Designing a minibinder against a leucine-rich repeat protein

A phenylalanine, the only one in the target, sits in a loop at a site that also offers a short strand and several leucines. The target is a leucine-rich repeat domain-containing protein from Cyanophyceae, possibly just one domain of it.

Target sequence: MARDEAYREAEQRIEAARQAGATELDLSGMELTEVPEAIAALTQLQGLYLSFNKLTARPEAIASLTQLQELDLSGNQLTKNERRIPPPAARGGGQGAAATNHRSLDSRYTS

Starting binder, 89 residues: MPEFLYEKDNLFMIRNGVEYRIINKAFKDGGWVIHNFYIFNKNGELVLILQLAFPVEDKELRYLSADKAEDLFRQIFGDNTEVYEVEEQ

The two are predicted to dock like this:
């Protein structure tokens, strides 16, 4: 299924981030329905961006990521938001902020 | 340009028996209502910034009561999460 493929791709990005010692990880717009458990190994992570996925809530990533300082869960399915799922391009994608690689959450939001 | 909607600074979260102070700032940007939650520990240190965004059509999510914030936070942080408001004197 497409969900298994998205999960597997996210695992590959998580492993790459682990090997690079990355402090930020952007998994936005990947149609994820759950966060892979492998993310718990990224104990150095300070920013996690999961916007515009299909997450219904799972606390595991937060509980294991004790250095996390920024968490973006915009545009998911955390409530009764079954009205529609906007395309990633239509929501503005979170790009266009101060052009930083860490994606400040206090920056202006793109339209 | 984001339009400021409101700031709420009397929210508290209890998660696994630990209490946090929350400042909620909400903005409207195009078709979206953005909520930023600044979460502080008992020492007054900022420990997490959480961002959520909802379509403007979800009117009940434009102004978050403590009860609605609790529903959201339980989805994110787990069922051992409570949110309450302190009435200002």
């Amino acid at each position: 299924m497409a969900r298994d493929e998205a999960y597997r791709e996210a695992e590959q990005r998580i492993e790459a981030a682990r090997q690079a010692g990355a402090t930020e990880l952007d998994l936005s717009g990947m149609e994820l329905t759950e966060v892979p458990e492998a993310i718990a190994a990224l104990t150095q992570l300070q920013g996690l961006y999961l916007s515009f996925n299909k997450l219904t809530a799972r606390p595991e990533a937060i509980a294991s990521l004790t250095q996390l300082q920024e968490l973006d869960l915009s545009g998911n399915q955390l409530t009764k938001n079954e009205r529609r799922i906007p395309p990633p391009a239509a929501r503005g994608g979170g790009q266009g902020a101060a052009a930083t690689n860490h994606r400040s959450l206090d920056s202006r939001y793109t339209s | 340009m984001p339009e400021f909607l409101y700031e709420k600074d009397n929210l508290f979260m209890i998660r696994n028996g630990v209490e946090y102070r929350i400042i909620n700032k909400a903005f409207k940007d195009g078709g979206w209502v953005i909520h930023n939650f600044y979460i502080f520990n008992k020492n007054g240190e900022l420990v997490l910034i959480l961002q959520l965004a909802f379509p403007v059509e979800d009117k009940e999510l434009r102004y978050l009561s403590a009860d609605k914030a609790e529903d959201l936070f339980r989805q994110i942080f787990g069922d051992n999460t409570e949110v309450y408001e302190v009435e200002e004197q």

All structures and binding outcomes here are computed predictions, untested by experiment.

The binder's fifth strand pairs with the target through backbone hydrogen bonds, from binder Ile49, Gln51 and Ala53 to target Gln69, Leu71, Leu73 and Gly75. Binder Trp32 rests against the target's phenylalanine, Phe52. Each round mutates the baseline, the best design so far.

Round 1. R15M+E60R changes binder Arg15, a strand residue that grazes target Ala63, and Glu60, a loop residue without steady target contact. The variant is a poorer predicted binder and is dropped. Met15 makes no lasting contact, and Arg60 only brushes target Glu82. These marginal contacts do not explain the decline.

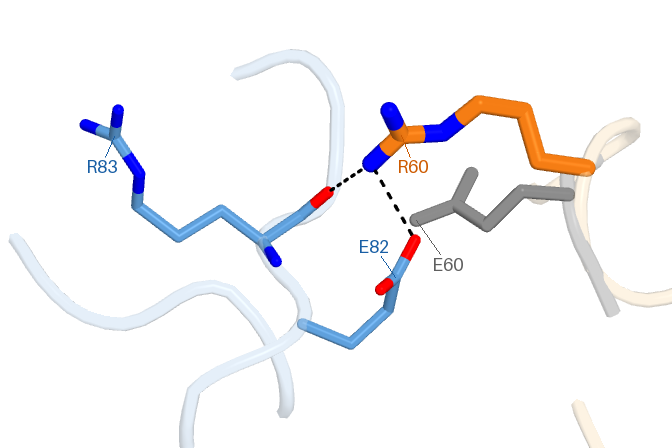
E60R near target Glu82 and Arg83, with the old side chain gray, the new one orange and target residues blue. The close-ups each come from a single predicted structure, whose polar contacts are dashed; only those that persist from model to model count as bonds in the text.

Round 2. L48V+L50M alters the pairing strand, where Leu48 lies against target Leu68, Gln69 and Glu70, and Leu50 against target Leu71. By the model, binding becomes far less likely. No reliable pose emerges. Both replacements are hydrophobic, so shape may matter at one or both positions.

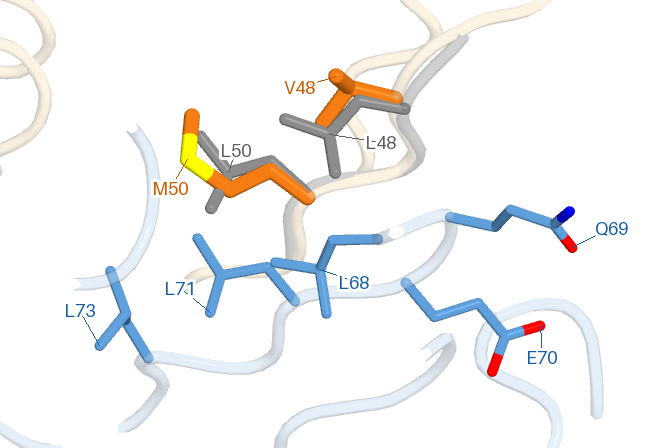
L48V+L50M overlaid on the baseline pose, by target Leu68, Gln69, Glu70 and Leu71.

Round 3. I76F replaces a residue of the binder's helix that nestles against target Leu73 and Leu78. The result is a much poorer predicted binder. It cannot be placed with confidence, perhaps because a rigid ring is too bulky for the space beside these leucines.

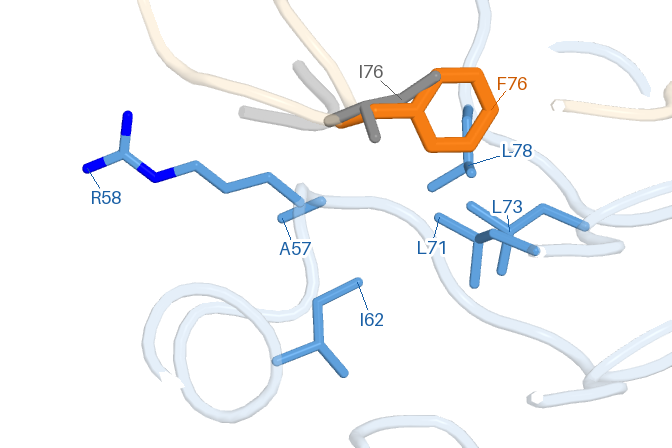
I76F among target Arg58, Leu71, Leu73 and Leu78.

Round 4. L52A shortens a side chain of the pairing strand that contacts target Leu73. This design is far less likely to bind, by the model, and has no dependable pose. Alanine can make the same backbone bonds, so the likely cost is lost hydrophobic packing.

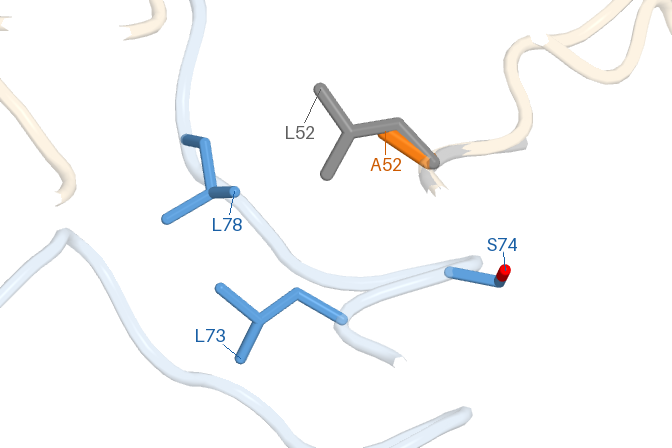
L52A overlaid on the baseline pose, by target Leu73, Ser74 and Leu78.

Round 5. Y38I+E60K+G78N changes one residue in the binder's fourth strand and two in loops, none in steady contact with the target. Predicted binding is much poorer. No convincing complex forms, and the contacts offer no reason; the binder's own fold may be disturbed.

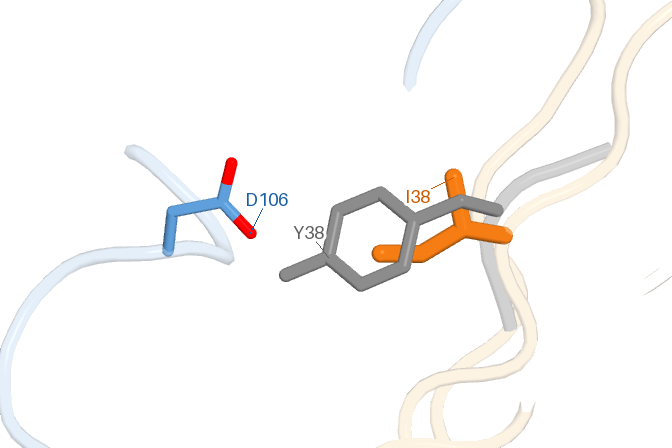
Y38I overlaid on the baseline pose, with target Asp106.

Round 6. D29L+L48F+L50Y replaces Asp29, which meets target Tyr109 from the third strand, and the two leucines facing target Leu68 through Leu71. The model rates the variant far less likely to bind. Its placement is uncertain. Two aromatic rings may crowd the paired strands, although D29L could also be responsible.

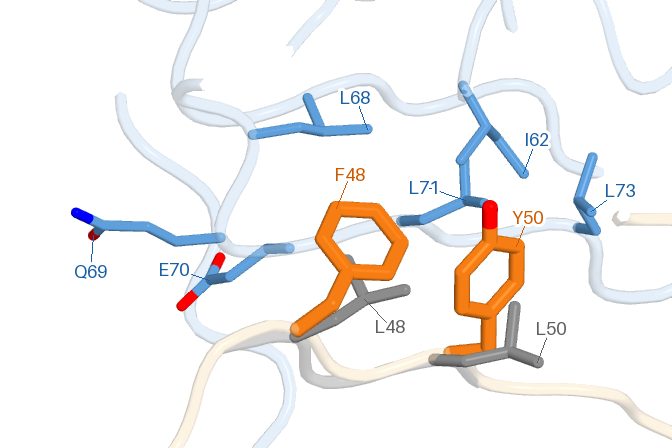
L48F+L50Y overlaid on the baseline pose, by target Leu68, Gln69, Glu70 and Leu71.

Round 7. R21K+D71G+R74Q alters one position in the binder's third strand and two in its helix, all lacking steady target contact. The variant is a better predicted binder and becomes the baseline. The new residues make no steady contact either, but binder Ile49 now reaches target Asp106, and binder Gln51 reaches target Tyr109. The benefit seems indirect and cannot be assigned to one mutation.

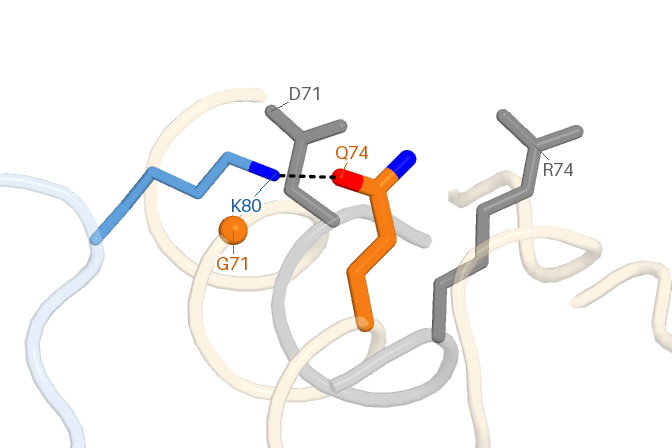
D71G+R74Q with target Lys80.

Round 8. E57D+F77N changes binder Glu57, in a loop with no regular target partner, and Phe77, a helix residue that brushes target Arg58. A much poorer predicted binder results, with no trustworthy pose. So little contact cannot explain this; one possibility is that Phe77 braces the helix within the binder.

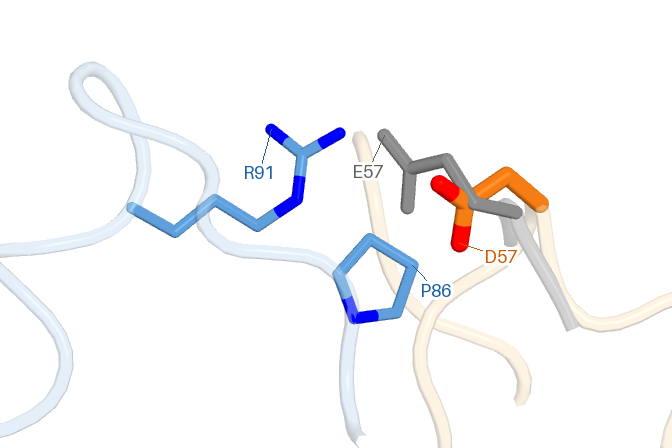
E57D overlaid on the baseline pose, with target Pro86 and Arg91.

Round 9. Q51H falls in the pairing strand, where Gln51 makes backbone hydrogen bonds to target Leu71, Leu73 and Ser74 and leans on Asp72, Leu105 and Tyr109. By the model, the variant is more likely to bind, and the mutation is kept. His51 retains the backbone bonds and the Asp72 contact while adding a hydrogen bond and packing with target Glu70. The pose shifts: binder Ile49 and His51 give up their contacts with target Leu105, Asp106 and Tyr109, and binder Leu61 regains target Thr79. Histidine's ring, a hydrogen bond donor, probably suits the two acidic neighbours.

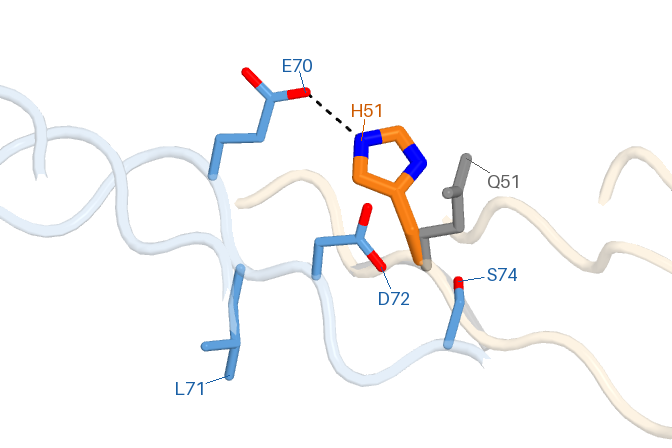
Q51H beside target Glu70, Leu71, Asp72 and Ser74.

Round 10. I34Y+E88L changes a fourth-strand residue and a loop residue near the binder's end, neither steadily touching the target in this baseline. The pair gives a better predicted binder, and both mutations carry forward. The pose shifts, with Tyr34 skimming target Phe52 and Ser74 and Leu88 finding no lasting partner. The tyrosine may help settle this edge, but its contact is light and its effect is not isolated.

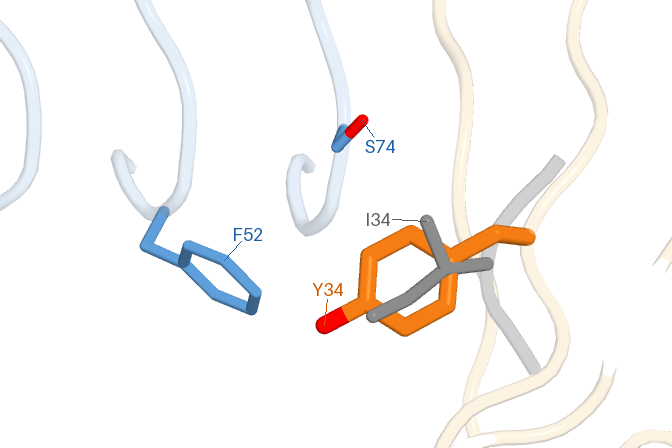
I34Y beside target Phe52 and Ser74.

Round 11. L50S+K68R+I76Y involves the pairing strand and the helix. Leu50 covers target Leu71, Lys68 grazes target Glu82, and Ile76 contacts target Leu73 and Leu78 while its backbone bonds to Arg58. The modelled chance of binding falls sharply. In a shifted pose, Ser50 hardly reaches Leu71, Arg68 has no steady contact, and Tyr76 lies on Leu71 and Leu73, losing Leu78 and Arg58. Binder Tyr34 sits more firmly on target Phe52, apparently too little to offset the disrupted packing on the leucines.

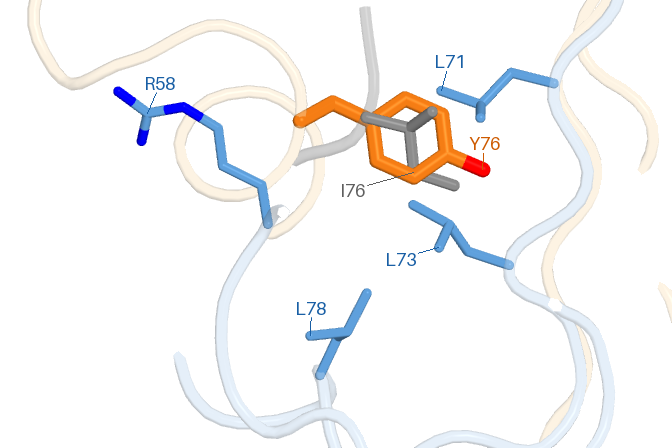
I76Y among target Arg58, Leu71, Leu73 and Leu78.

Round 12. L52F+V86W enlarges strand residue Leu52, which rests on target Leu73, and loop residue Val86, which brushes target Leu105. The variant is a far poorer predicted binder. Phe52 still meets Leu73, and Trp86 lies against target Arg103 and Leu105. However, the pose shifts, binder Leu72 replaces Leu61 at target Thr79, and binder Ile76 loses target Leu78. Either bulky residue may displace the existing fit.

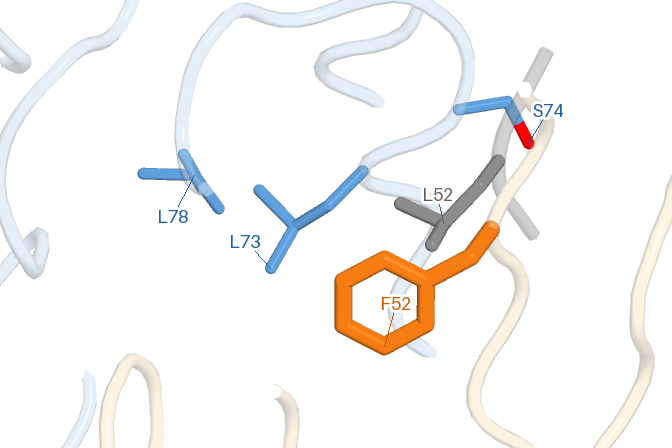
L52F beside target Leu73, Ser74 and Leu78.

Round 13. E19A+L50D replaces Glu19, a third-strand residue without steady target contact, and Leu50, the partner of target Leu71. Binding is much less likely, by the model, and no credible pose remains. Burying a charge against leucine is costly, making Asp50 the likelier cause.

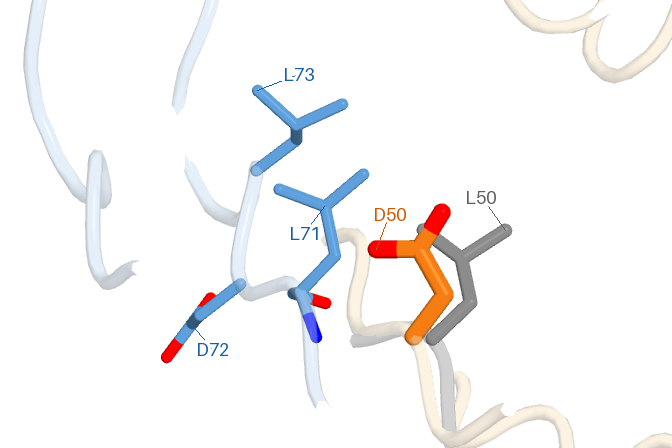
L50D overlaid on the baseline pose, by target Leu71, Asp72 and Leu73.

Round 14. D67P changes a binder helix residue that lightly touches target Pro87. Predicted binding is about the same, so the baseline stands. Pro67 settles against target Asn101, suggesting an exchange of one peripheral contact for another.

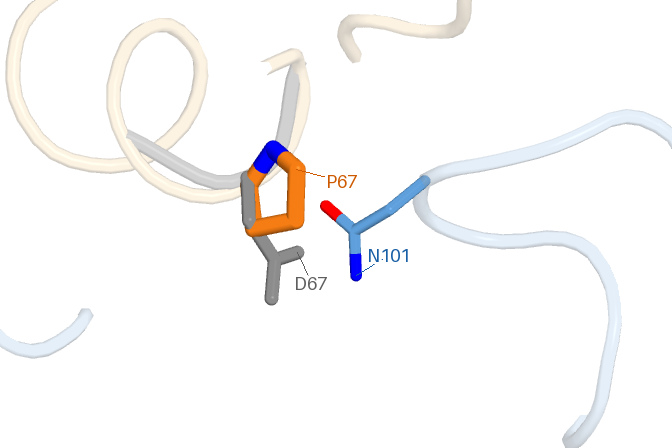
D67P beside target Asn101.

Round 15. K21R+L48H+V86A restores arginine at a binder position without steady contact, and replaces Leu48, now against target Gln69 and Glu70, and Val86, which grazes target Leu105. This makes a much poorer predicted binder. It adopts a different pose, in which His48 only skims target Leu68 and Gln69, and neither Arg21 nor Ala86 holds a contact. A polar ring may be a poor substitute for leucine here.

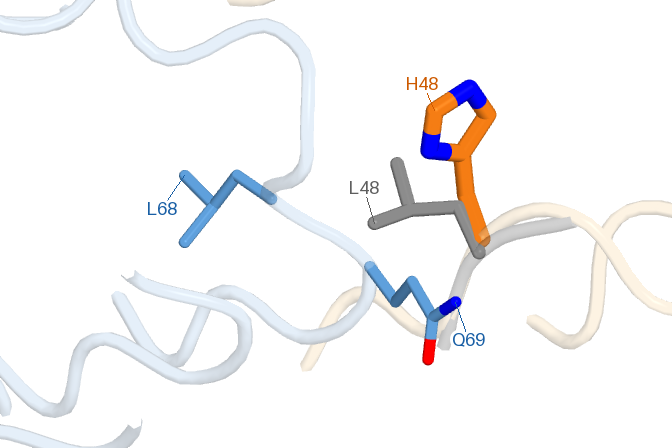
L48H beside target Leu68 and Gln69.

Round 16. F12V+L48S shrinks Phe12, which meets target Tyr109 from the second strand, and Leu48, which contacts target Gln69 and Glu70. The model finds this variant far less likely to bind. The pose shifts, Val12 loses Tyr109, and Ser48 scarcely reaches Gln69. Lost packing at either position could account for the decline.

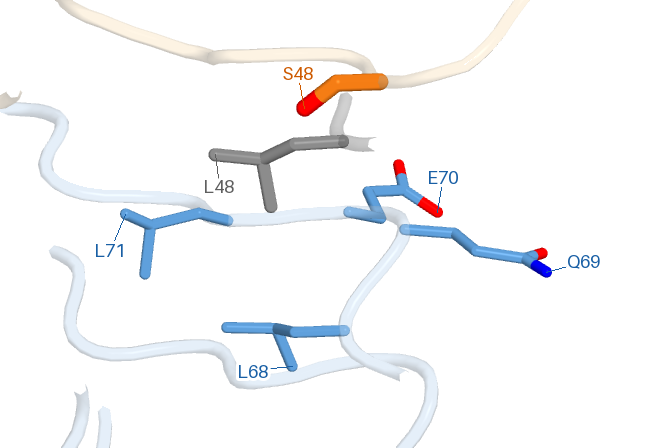
L48S beside target Leu68, Gln69, Glu70 and Leu71.

The best design is that of round 10, carrying R21K+I34Y+Q51H+D71G+R74Q+E88L. It is a far better predicted binder than the start, with a confidently modelled interface.

Final sequence: MPEFLYEKDNLFMIRNGVEYKIINKAFKDGGWVYHNFYIFNKNGELVLILHLAFPVEDKELRYLSADKAEGLFQQIFGDNTEVYEVELQ

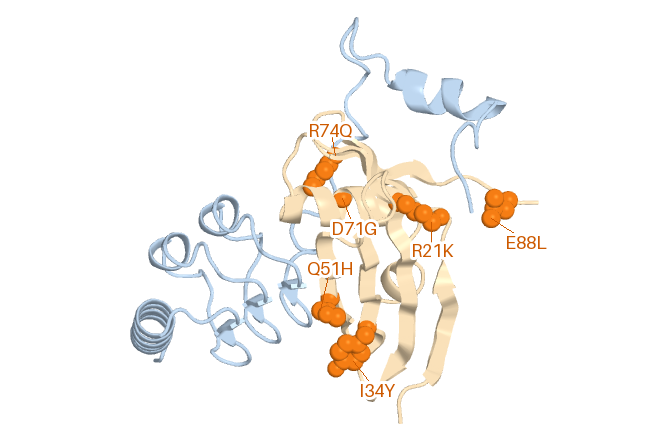
The final complex, with the target pale blue, the binder pale orange and side chains that differ from the start as orange spheres.

The predictions favor a binder that pairs its backbone at positions 49, 51 and 53 with the target between Gln69 and Gly75. At binder position 51 they prefer histidine to glutamine, facing target Glu70 and Asp72; this is the only gain traced to a single mutation. Medium-sized aliphatic side chains supply the main packing: binder Leu48 on target Gln69 and Glu70, Leu50 on target Leu71, Leu52 on target Leu73, and Ile76 on target Leu73 and Leu78. The binder's aromatic Trp32 and Phe12 meet target Phe52 and Tyr109, respectively.

The predictions disfavor trimming binder Leu52 to alanine or enlarging Ile76 to phenylalanine. Every replacement of binder Leu48 or Leu50, whether hydrophobic, polar or charged, also accompanies a large predicted loss, though always alongside other mutations. The favored course is to preserve the size and shape of these four side chains and to check changes outside the interface, since those too can move predicted binding in either direction.